Ubiquitin-like protein 3 is a small protein with a ubiquitin-type fold. The site studied here was a face of its β-sheet and the neighbouring loops, where hydrophobic side chains lay among several arginines. The binder was an antibody Fv. All structures and binding effects described here came from computation, not measurement.

Target: MTTQRDLDMVHLRLILVSGKTQDFTFSPNDSATDIAKHVFDNWPAGWEEEQVSSPSILRLIFQGRFLHGNVTLGALKLPPGRTTVMHLVARETLPEPNSHDEQTLTPPEPRW

Starting binder: VH: QVQLVQSGAEVKKPGASVKVSCKASGYTFSEDVIHWVRQAPGQGLEWMGWIFPNAGIKNYAQKVQGRVTMTADTSTSTAYMDLRSLRSDDTAVYYCARELYDGVMAVWGQGTTVTVSS VL: DIVMTQTPLSLSVTPGQPASISCKSSQSLDDGLGPIDLYWYLQKPGQPPQLLIYEVSNRFSGVPDRFSGSGSGTDFTLKISRVEAEDVGIYYCMQETHTPPTFGQGTKVEIK

A model of the two together, with the target as the first chain:
Amino acid sequence: MTTQRDLDMVHLRLILVSGKTQDFTFSPNDSATDIAKHVFDNWPAGWEEEQVSSPSILRLIFQGRFLHGNVTLGALKLPPGRTTVMHLVARETLPEPNSHDEQTLTPPEPRW
Amino acid sequence: QVQLVQSGAEVKKPGASVKVSCKASGYTFSEDVIHWVRQAPGQGLEWMGWIFPNAGIKNYAQKVQGRVTMTADTSTSTAYMDLRSLRSDDTAVYYCARELYDGVMAVWGQGTTVTVSS
Amino acid sequence: DIVMTQTPLSLSVTPGQPASISCKSSQSLDDGLGPIDLYWYLQKPGQPPQLLIYEVSNRFSGVPDRFSGSGSGTDFTLKISRVEAEDVGIYYCMQETHTPPTFGQGTKVEIK
């Protein structure tokens, strides 16, 4: 029996670099980070060659830009009742610039 | 040391094509977005597009859509920007820039001057 | 495309005095999808642009603390508390909240 909560769910089709796809269902309250963790923990059969070492490596691309980790699906204002396509790619989540942990990301010395 | 080193200056006639290279060193090339930005003489900066070398995913500015192809060769750590059907208003310095953190273009190549004249 | 309007277009400053550059966007840069993607760059004569400020107010590594950024919505400001000779060049704001990324027209800063 379909509940109101089931009707409010977001349907995503995630596409890998390899062209493999998998459909997932998420809450509007799920963030890009939540989606990455869910996919990591429930890694689809057939995606073994694309396995990553942690969920923080997984990033979503939607409408020509990388989604920030804290963006929720509800904030994207997606068309109801349709499957939304996003790319799922491997990209190391780098520390913000000037973090004490960001030793290898410092650019060449500025030319002042 | 992170560096982006670009190919040398080009002089072209209208209707020709140019391919600018951008060789990266000092970081893992495939993991970061490379942007292309140009600057016409005496003018401001104009974004042309980006490529994510790991995935080969690209996004081009509308103004150059259909005339530009951005590619990457991960085996040589080199990004390329190929601009076709050149016009005199394509005369500019073309920069590649590495995105270190979502949208943060922190490392820039030295620029490549492309002159389009009849 | 989002139009970024800088004022003034040219600024002549006595050494040691403050400078302020305004950048206004044609639409709000706060879309609720993450940090406000507003950046400041300096292009010194004969050099490529170099990053000063990311995400409105964060100084990039190696940028002196006399540079500060602020703002929200459509109105953003770069301040230089004490202008030095090495600060000469053209300052650009840039937004990436909306695709495509767009730059302001630039503000030339000179020492009088």

Each trial edited the template, meaning the best design so far. Numbering is sequential along each chain. Binder residues are marked VH or VL, and unmarked residues belong to the target.

## Trial 1: VL Leu33→Gly

VL Leu33, in CDR-L1, rested against the target's Val71, Ala75 and Leu76. Introduced into the template, VL Leu33→Gly produced a predicted gain in binding and was kept. The glycine only grazed Asn70, while VL Asp37 gained contact with His68. Shedding the side chain may have let the loop settle more comfortably.

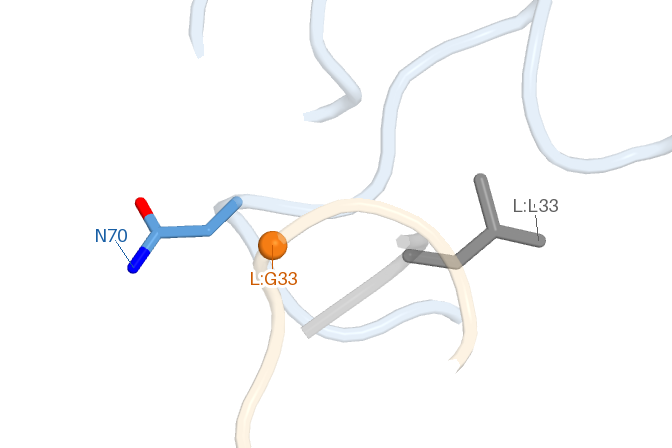
VL Leu33→Gly beside Asn70, with the old side chain in gray, the new residue in orange and the target in blue. In every panel, a dashed line is a polar contact in that particular model; the discussion ignores those that don't recur across predictions.

## Trial 2: VH Phe52→Leu

VH Phe52, in CDR-H2, lay against Phe66, Val89 and Arg91. When placed in the template, VH Phe52→Leu shifted predicted binding unfavorably and was dropped. Leucine kept only a faint contact with Phe66, suggesting that the broad aromatic ring was needed to span this patch.

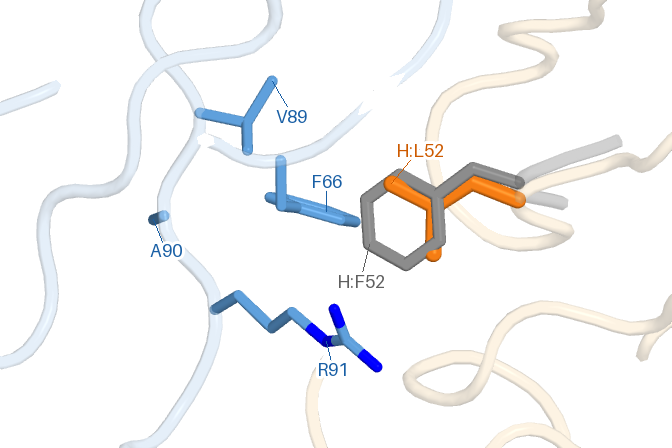
VH Phe52→Leu with Phe66, Val89 and Arg91.

## Trial 3: VH Glu31→Ser/VH Asp102→Glu

VH Glu31 in CDR-H1 had no stable contact, while VH Asp102 in CDR-H3 formed a salt bridge with Arg59 and touched His68. Relative to the template, the two edits made the modelled interaction stronger, and both were kept.

Serine hydrogen-bonded to Arg91 through a backbone contact and to the backbone of Glu92. The new glutamate retained the salt bridge and added a hydrogen bond to His68. Removing an acid near Glu92 and lengthening the one by His68 could each have helped.

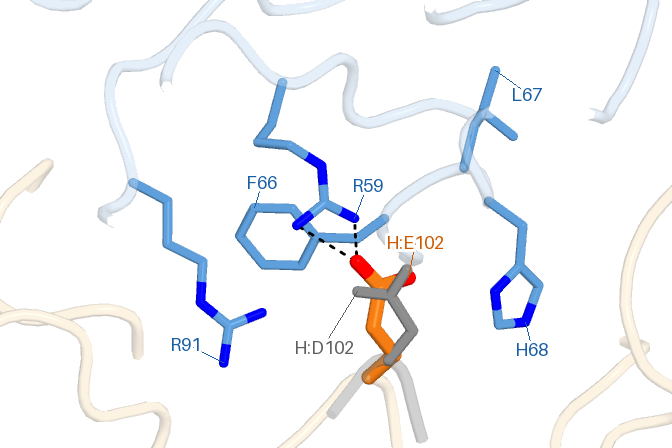
VH Asp102→Glu with Arg59, Phe66, His68 and Arg91.

## Trial 4: VH Phe29→Leu/VH Tyr101→Thr

VH Phe29 in CDR-H1 touched Pro108, and VH Tyr101 in CDR-H3 lay along Pro95, Glu96 and Pro97. The sequence containing both edits was predicted to bind more loosely and was set aside. Neither replacement held a lasting contact, and the binder shifted. Aromatic rings pack well against prolines, so either loss may have mattered.

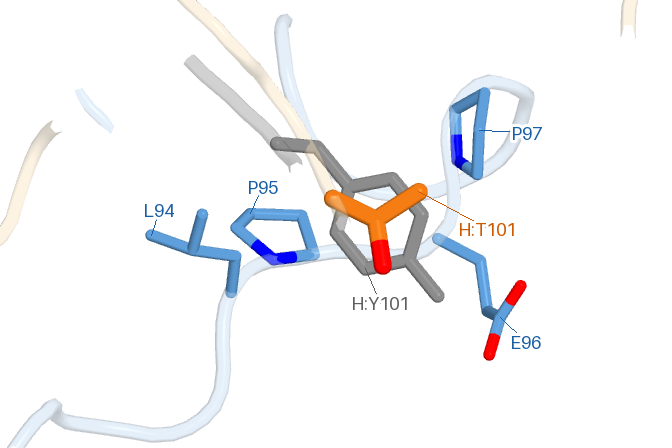
VH Tyr101→Thr beside the target loop from Leu94 to Pro97.

## Trial 5: VH Val33→Lys

VH Val33, in CDR-H1, sat against Phe66. The complex bearing VH Val33→Lys was predicted to be far looser than the template's, so valine stayed. The binder could not be placed reliably, leaving its contacts unknown. A long, positive side chain probably suited neither the hydrophobic Phe66 nor the nearby arginines.

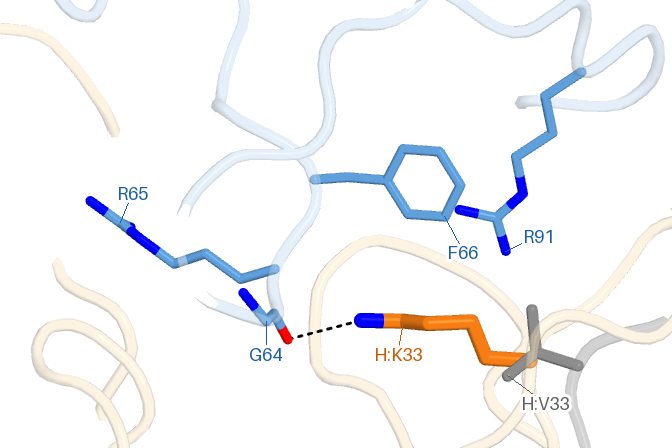
VH Val33→Lys with Arg65, Phe66 and Arg91.

## Trial 6: VL Tyr54→Ala

VL Tyr54, a framework residue, leaned on Pro97. The computed outcome of VL Tyr54→Ala was a large loss of binding, and the edit was discarded. Alanine merely brushed Leu105, the binder moved, and VH Ser31 lost its hold on Arg91 and Glu92. The ring seemed to help position the whole Fv.

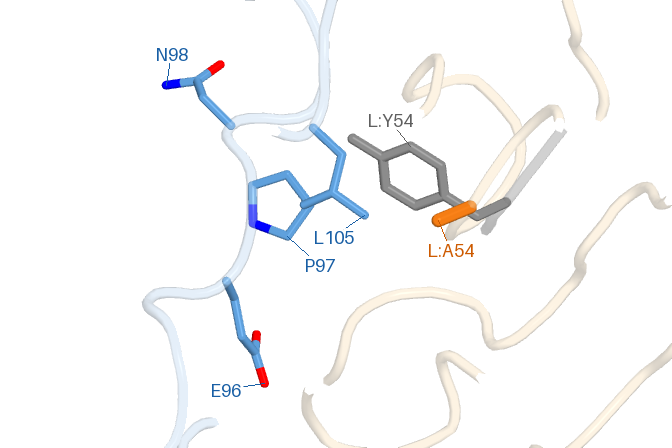
VL Tyr54→Ala with Glu96, Pro97, Asn98 and Leu105.

## Trial 7: VH Glu102→Val/VL Gly33→Gln

VH Glu102 engaged Arg59 and His68, while VL Gly33 lightly touched Asn70. Introduced into the template, these edits produced a large predicted loss in binding and were dropped. Valine met Phe66 and His68 but could form neither the salt bridge nor the hydrogen bond. Glutamine reached Ala75, and the binder shifted. Lost charge pairing, renewed bulk in CDR-L1, or both may have been responsible.

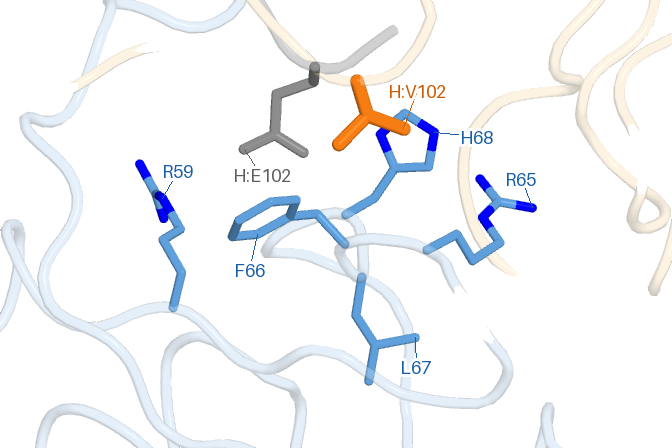
VH Glu102→Val with Arg59, Phe66 and His68.

## Trial 8: VH Thr28→Gln/VL Pro35→Thr

VH Thr28 in CDR-H1 had no regular partner, and VL Pro35 in CDR-L1 touched His68. Placed in the template, the pair left predicted binding about where it was and was not adopted. Glutamine also found no partner, and threonine preserved the His68 contact, which may explain the tolerance.

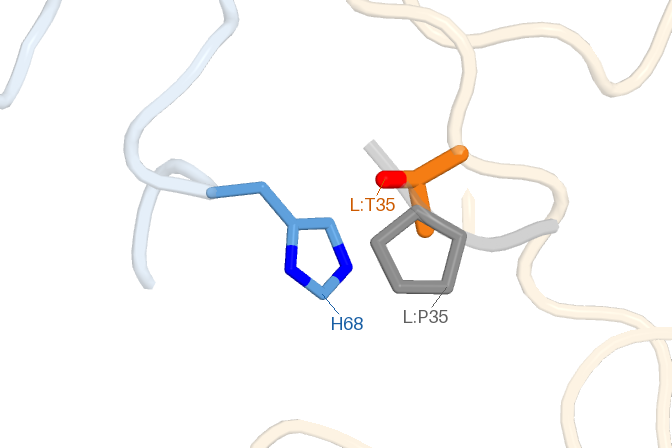
VL Pro35→Thr beside His68.

## Trial 9: VH Thr28→Asp/VL Gly33→Arg

VH Thr28 made no lasting contact, and VL Gly33 only skimmed Asn70. Relative to the template, these edits made the modelled interaction much weaker, and neither was kept. Aspartate remained unengaged, while arginine reached Leu76. The binder moved and VH Ser31 lost its hydrogen bonds. A bulky residue at VL position 33 was again a plausible cause, though it was not tested alone here.

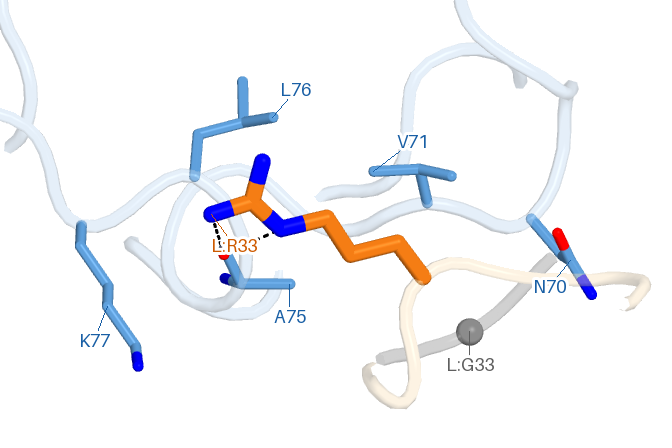
VL Gly33→Arg with Asn70, Val71, Ala75 and Leu76.

## Trial 10: VL Pro101→Phe

VL Pro101, in CDR-L3, had no consistent contact with the target. The sequence containing VL Pro101→Phe was predicted to bind more tightly and became the template. The ring lay against Arg65, and as the binder resettled, VL Thr99 met Gly64 and VL Gly33 made a backbone hydrogen bond to Asn70. Aromatic faces pair well with arginine, which probably contributed.

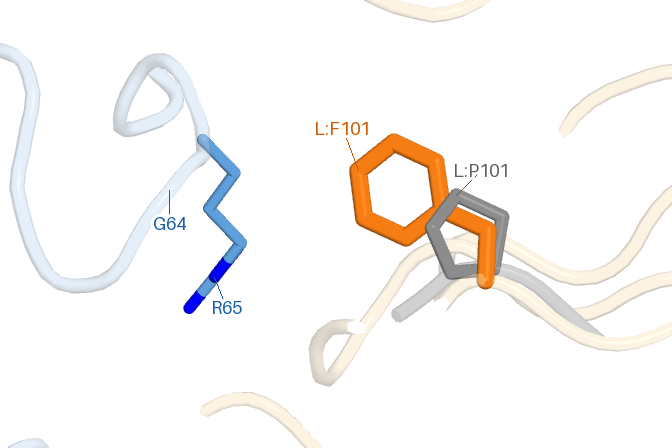
VL Pro101→Phe with Gly64 and Arg65.

## Trial 11: VH Phe52→Leu

In the new template, VH Phe52 still covered Phe66, Val89 and Arg91. The complex bearing VH Phe52→Leu was expected to be looser, so phenylalanine stayed. Leucine reached only Val89, and the binder shifted. The same result in two backgrounds strengthened the case for a ring here.

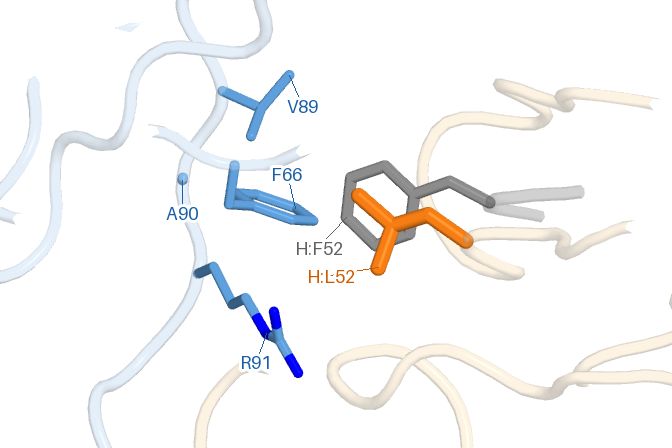
VH Phe52→Leu near Phe66, Val89, Ala90 and Arg91.

## Trial 12: VH Ile57→Leu/VL Glu96→Tyr

VH Ile57 in CDR-H2 rested on the strand residues Ile61 and His87, while VL Glu96 in CDR-L3 grazed Arg65. The computed outcome of the pair was a large loss of binding, and the template stood. In a shifted complex, leucine kept only His87, and tyrosine just brushed Arg65 and Phe66. Either the altered branching or the removal of an acid near Arg65 could have been costly.

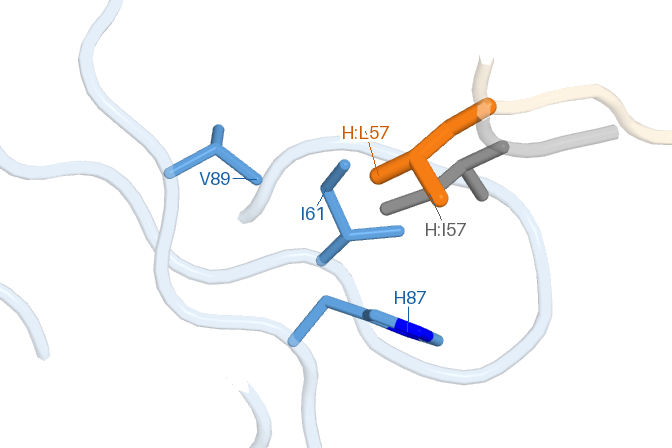
VH Ile57→Leu with Ile61, His87 and Val89.

## Trial 13: VH Val33→Met/VH Glu102→Ile

VH Val33 touched Phe66, and VH Glu102 bonded with Arg59 and His68. Introduced into the template, the edits produced a predicted loss in binding and were dropped. Methionine reached Phe66 and Arg91, and isoleucine lay against Phe66 and His68. As in trial 7, hydrophobic contact may have been a poor substitute for the acid's bonds, although methionine could have shared the blame.

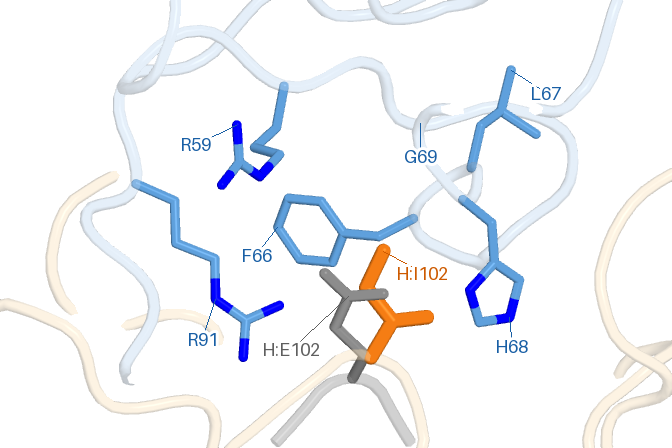
VH Glu102→Ile with Arg59, Phe66, His68 and Arg91.

## Trial 14: VL Asp31→Glu

VL Asp31, in CDR-L1, formed a salt bridge with Arg65. When placed in the template, VL Asp31→Glu left modelled binding essentially unchanged and was not carried forward. The bridge survived a shift of the binder, suggesting that either length of acid could serve.

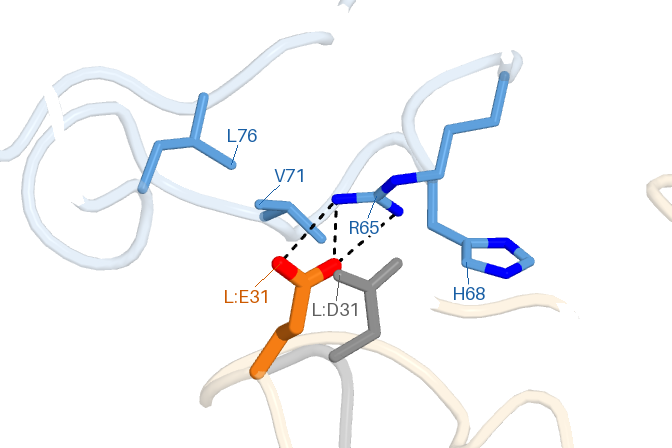
VL Asp31→Glu with Arg65, His68 and Val71.

## Trial 15: VH Asn54→Ile/VH Ile57→Phe

In CDR-H2, VH Asn54 had no stable partner, and VH Ile57 touched Ile61 and His87. Relative to the template, the pair made the predicted interaction neither clearly stronger nor weaker and was not adopted. The new isoleucine stayed unengaged, while phenylalanine kept both contacts and added Val17 and Val89. The contacts did not explain why this wider coverage brought no gain.

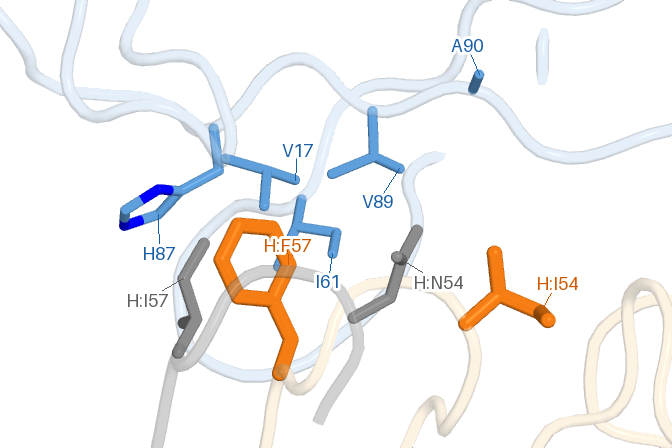
VH Asn54→Ile/VH Ile57→Phe with Val17, Ile61, His87 and Val89.

## Trial 16: VH Glu99→Asn

VH Glu99, in CDR-H3, formed a salt bridge with Arg91. The sequence containing VH Glu99→Asn was predicted to bind more loosely and was set aside. Asparagine, shorter and neutral, scarcely reached Arg91. VH Asp32 paired with that arginine as the binder moved, but apparently could not compensate.

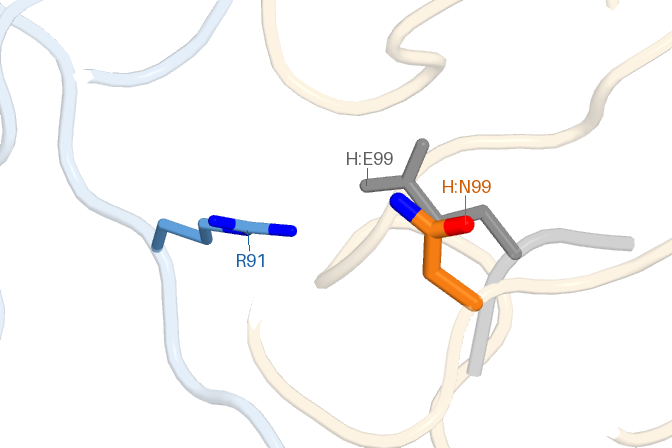
VH Glu99→Asn beside Arg91.

## Trial 17: VH Ser31→Asp/VH Glu99→Asp

VH Ser31 hydrogen-bonded with Arg91 and Glu92, and VH Glu99 paired with Arg91. The complex bearing both aspartates was computed to be looser, and neither was kept. VH Asp99 retained the salt bridge and added a backbone hydrogen bond to Arg91. VH Asp31 still touched Glu92 but lost the hydrogen bond to it. Repulsion from Glu92 was a plausible cause, though the shorter acid at VH position 99 may also have mattered.

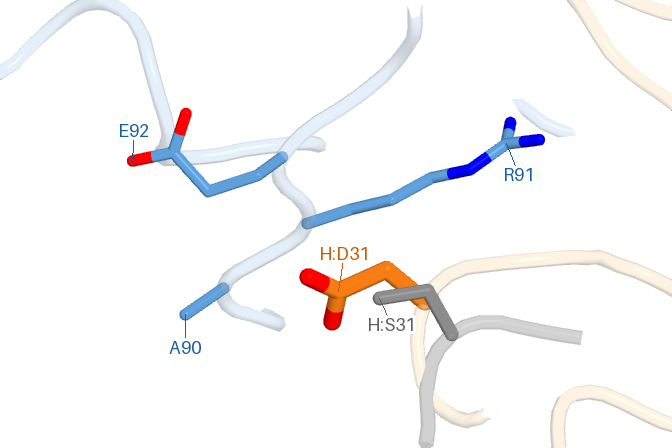
VH Ser31→Asp with Ala90, Arg91 and Glu92.

## The best design and what the target wanted

The best design came from trial 10 and carried VH Glu31→Ser/VH Asp102→Glu/VL Leu33→Gly/VL Pro101→Phe. Its predicted binding was far better than the starting binder's, and its interface was modelled with moderate confidence.

Final binder: VH: QVQLVQSGAEVKKPGASVKVSCKASGYTFSSDVIHWVRQAPGQGLEWMGWIFPNAGIKNYAQKVQGRVTMTADTSTSTAYMDLRSLRSDDTAVYYCARELYEGVMAVWGQGTTVTVSS VL: DIVMTQTPLSLSVTPGQPASISCKSSQSLDDGGGPIDLYWYLQKPGQPPQLLIYEVSNRFSGVPDRFSGSGSGTDFTLKISRVEAEDVGIYYCMQETHTPFTFGQGTKVEIK

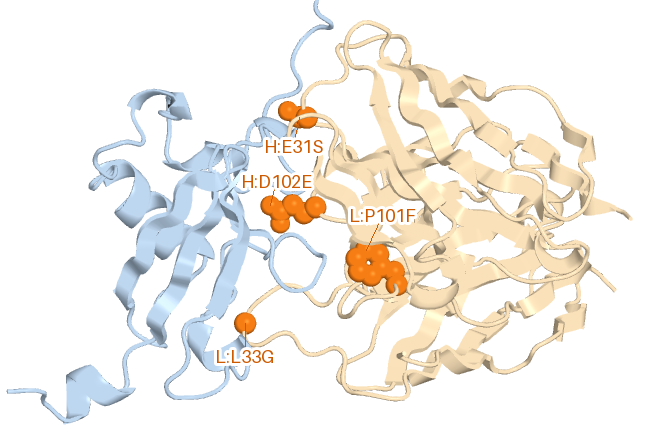
The final complex, with the target in pale blue, the binder in pale orange and the side chains that differ from the start as orange spheres.

The predictions favored acids facing the target's arginines: VH Glu99 at Arg91, VH Glu102 at Arg59 and His68, and either aspartate or glutamate at VL position 31 for Arg65. They also favored aromatic rings, each supported by a single edit: VH Phe52 across Phe66, Val89 and Arg91, VL Tyr54 on Pro97, and VL Phe101 on Arg65. Paired edits suggested keeping VH Tyr101 by Glu96, and isoleucine or phenylalanine at VH position 57 to cover Ile61 and His87.

Elsewhere the predictions preferred compact residues: VL Gly33 by Asn70, hydrophobic VH Val33 on Phe66, and neutral, polar VH Ser31 by Glu92. They disfavored trimming the aromatic rings, removing the charge at VH position 99, placing lysine against Phe66 and putting bulk at VL position 33. Less certainly, because those edits never came alone, they also disfavored an acid at VH position 31 and a hydrophobic residue at VH position 102.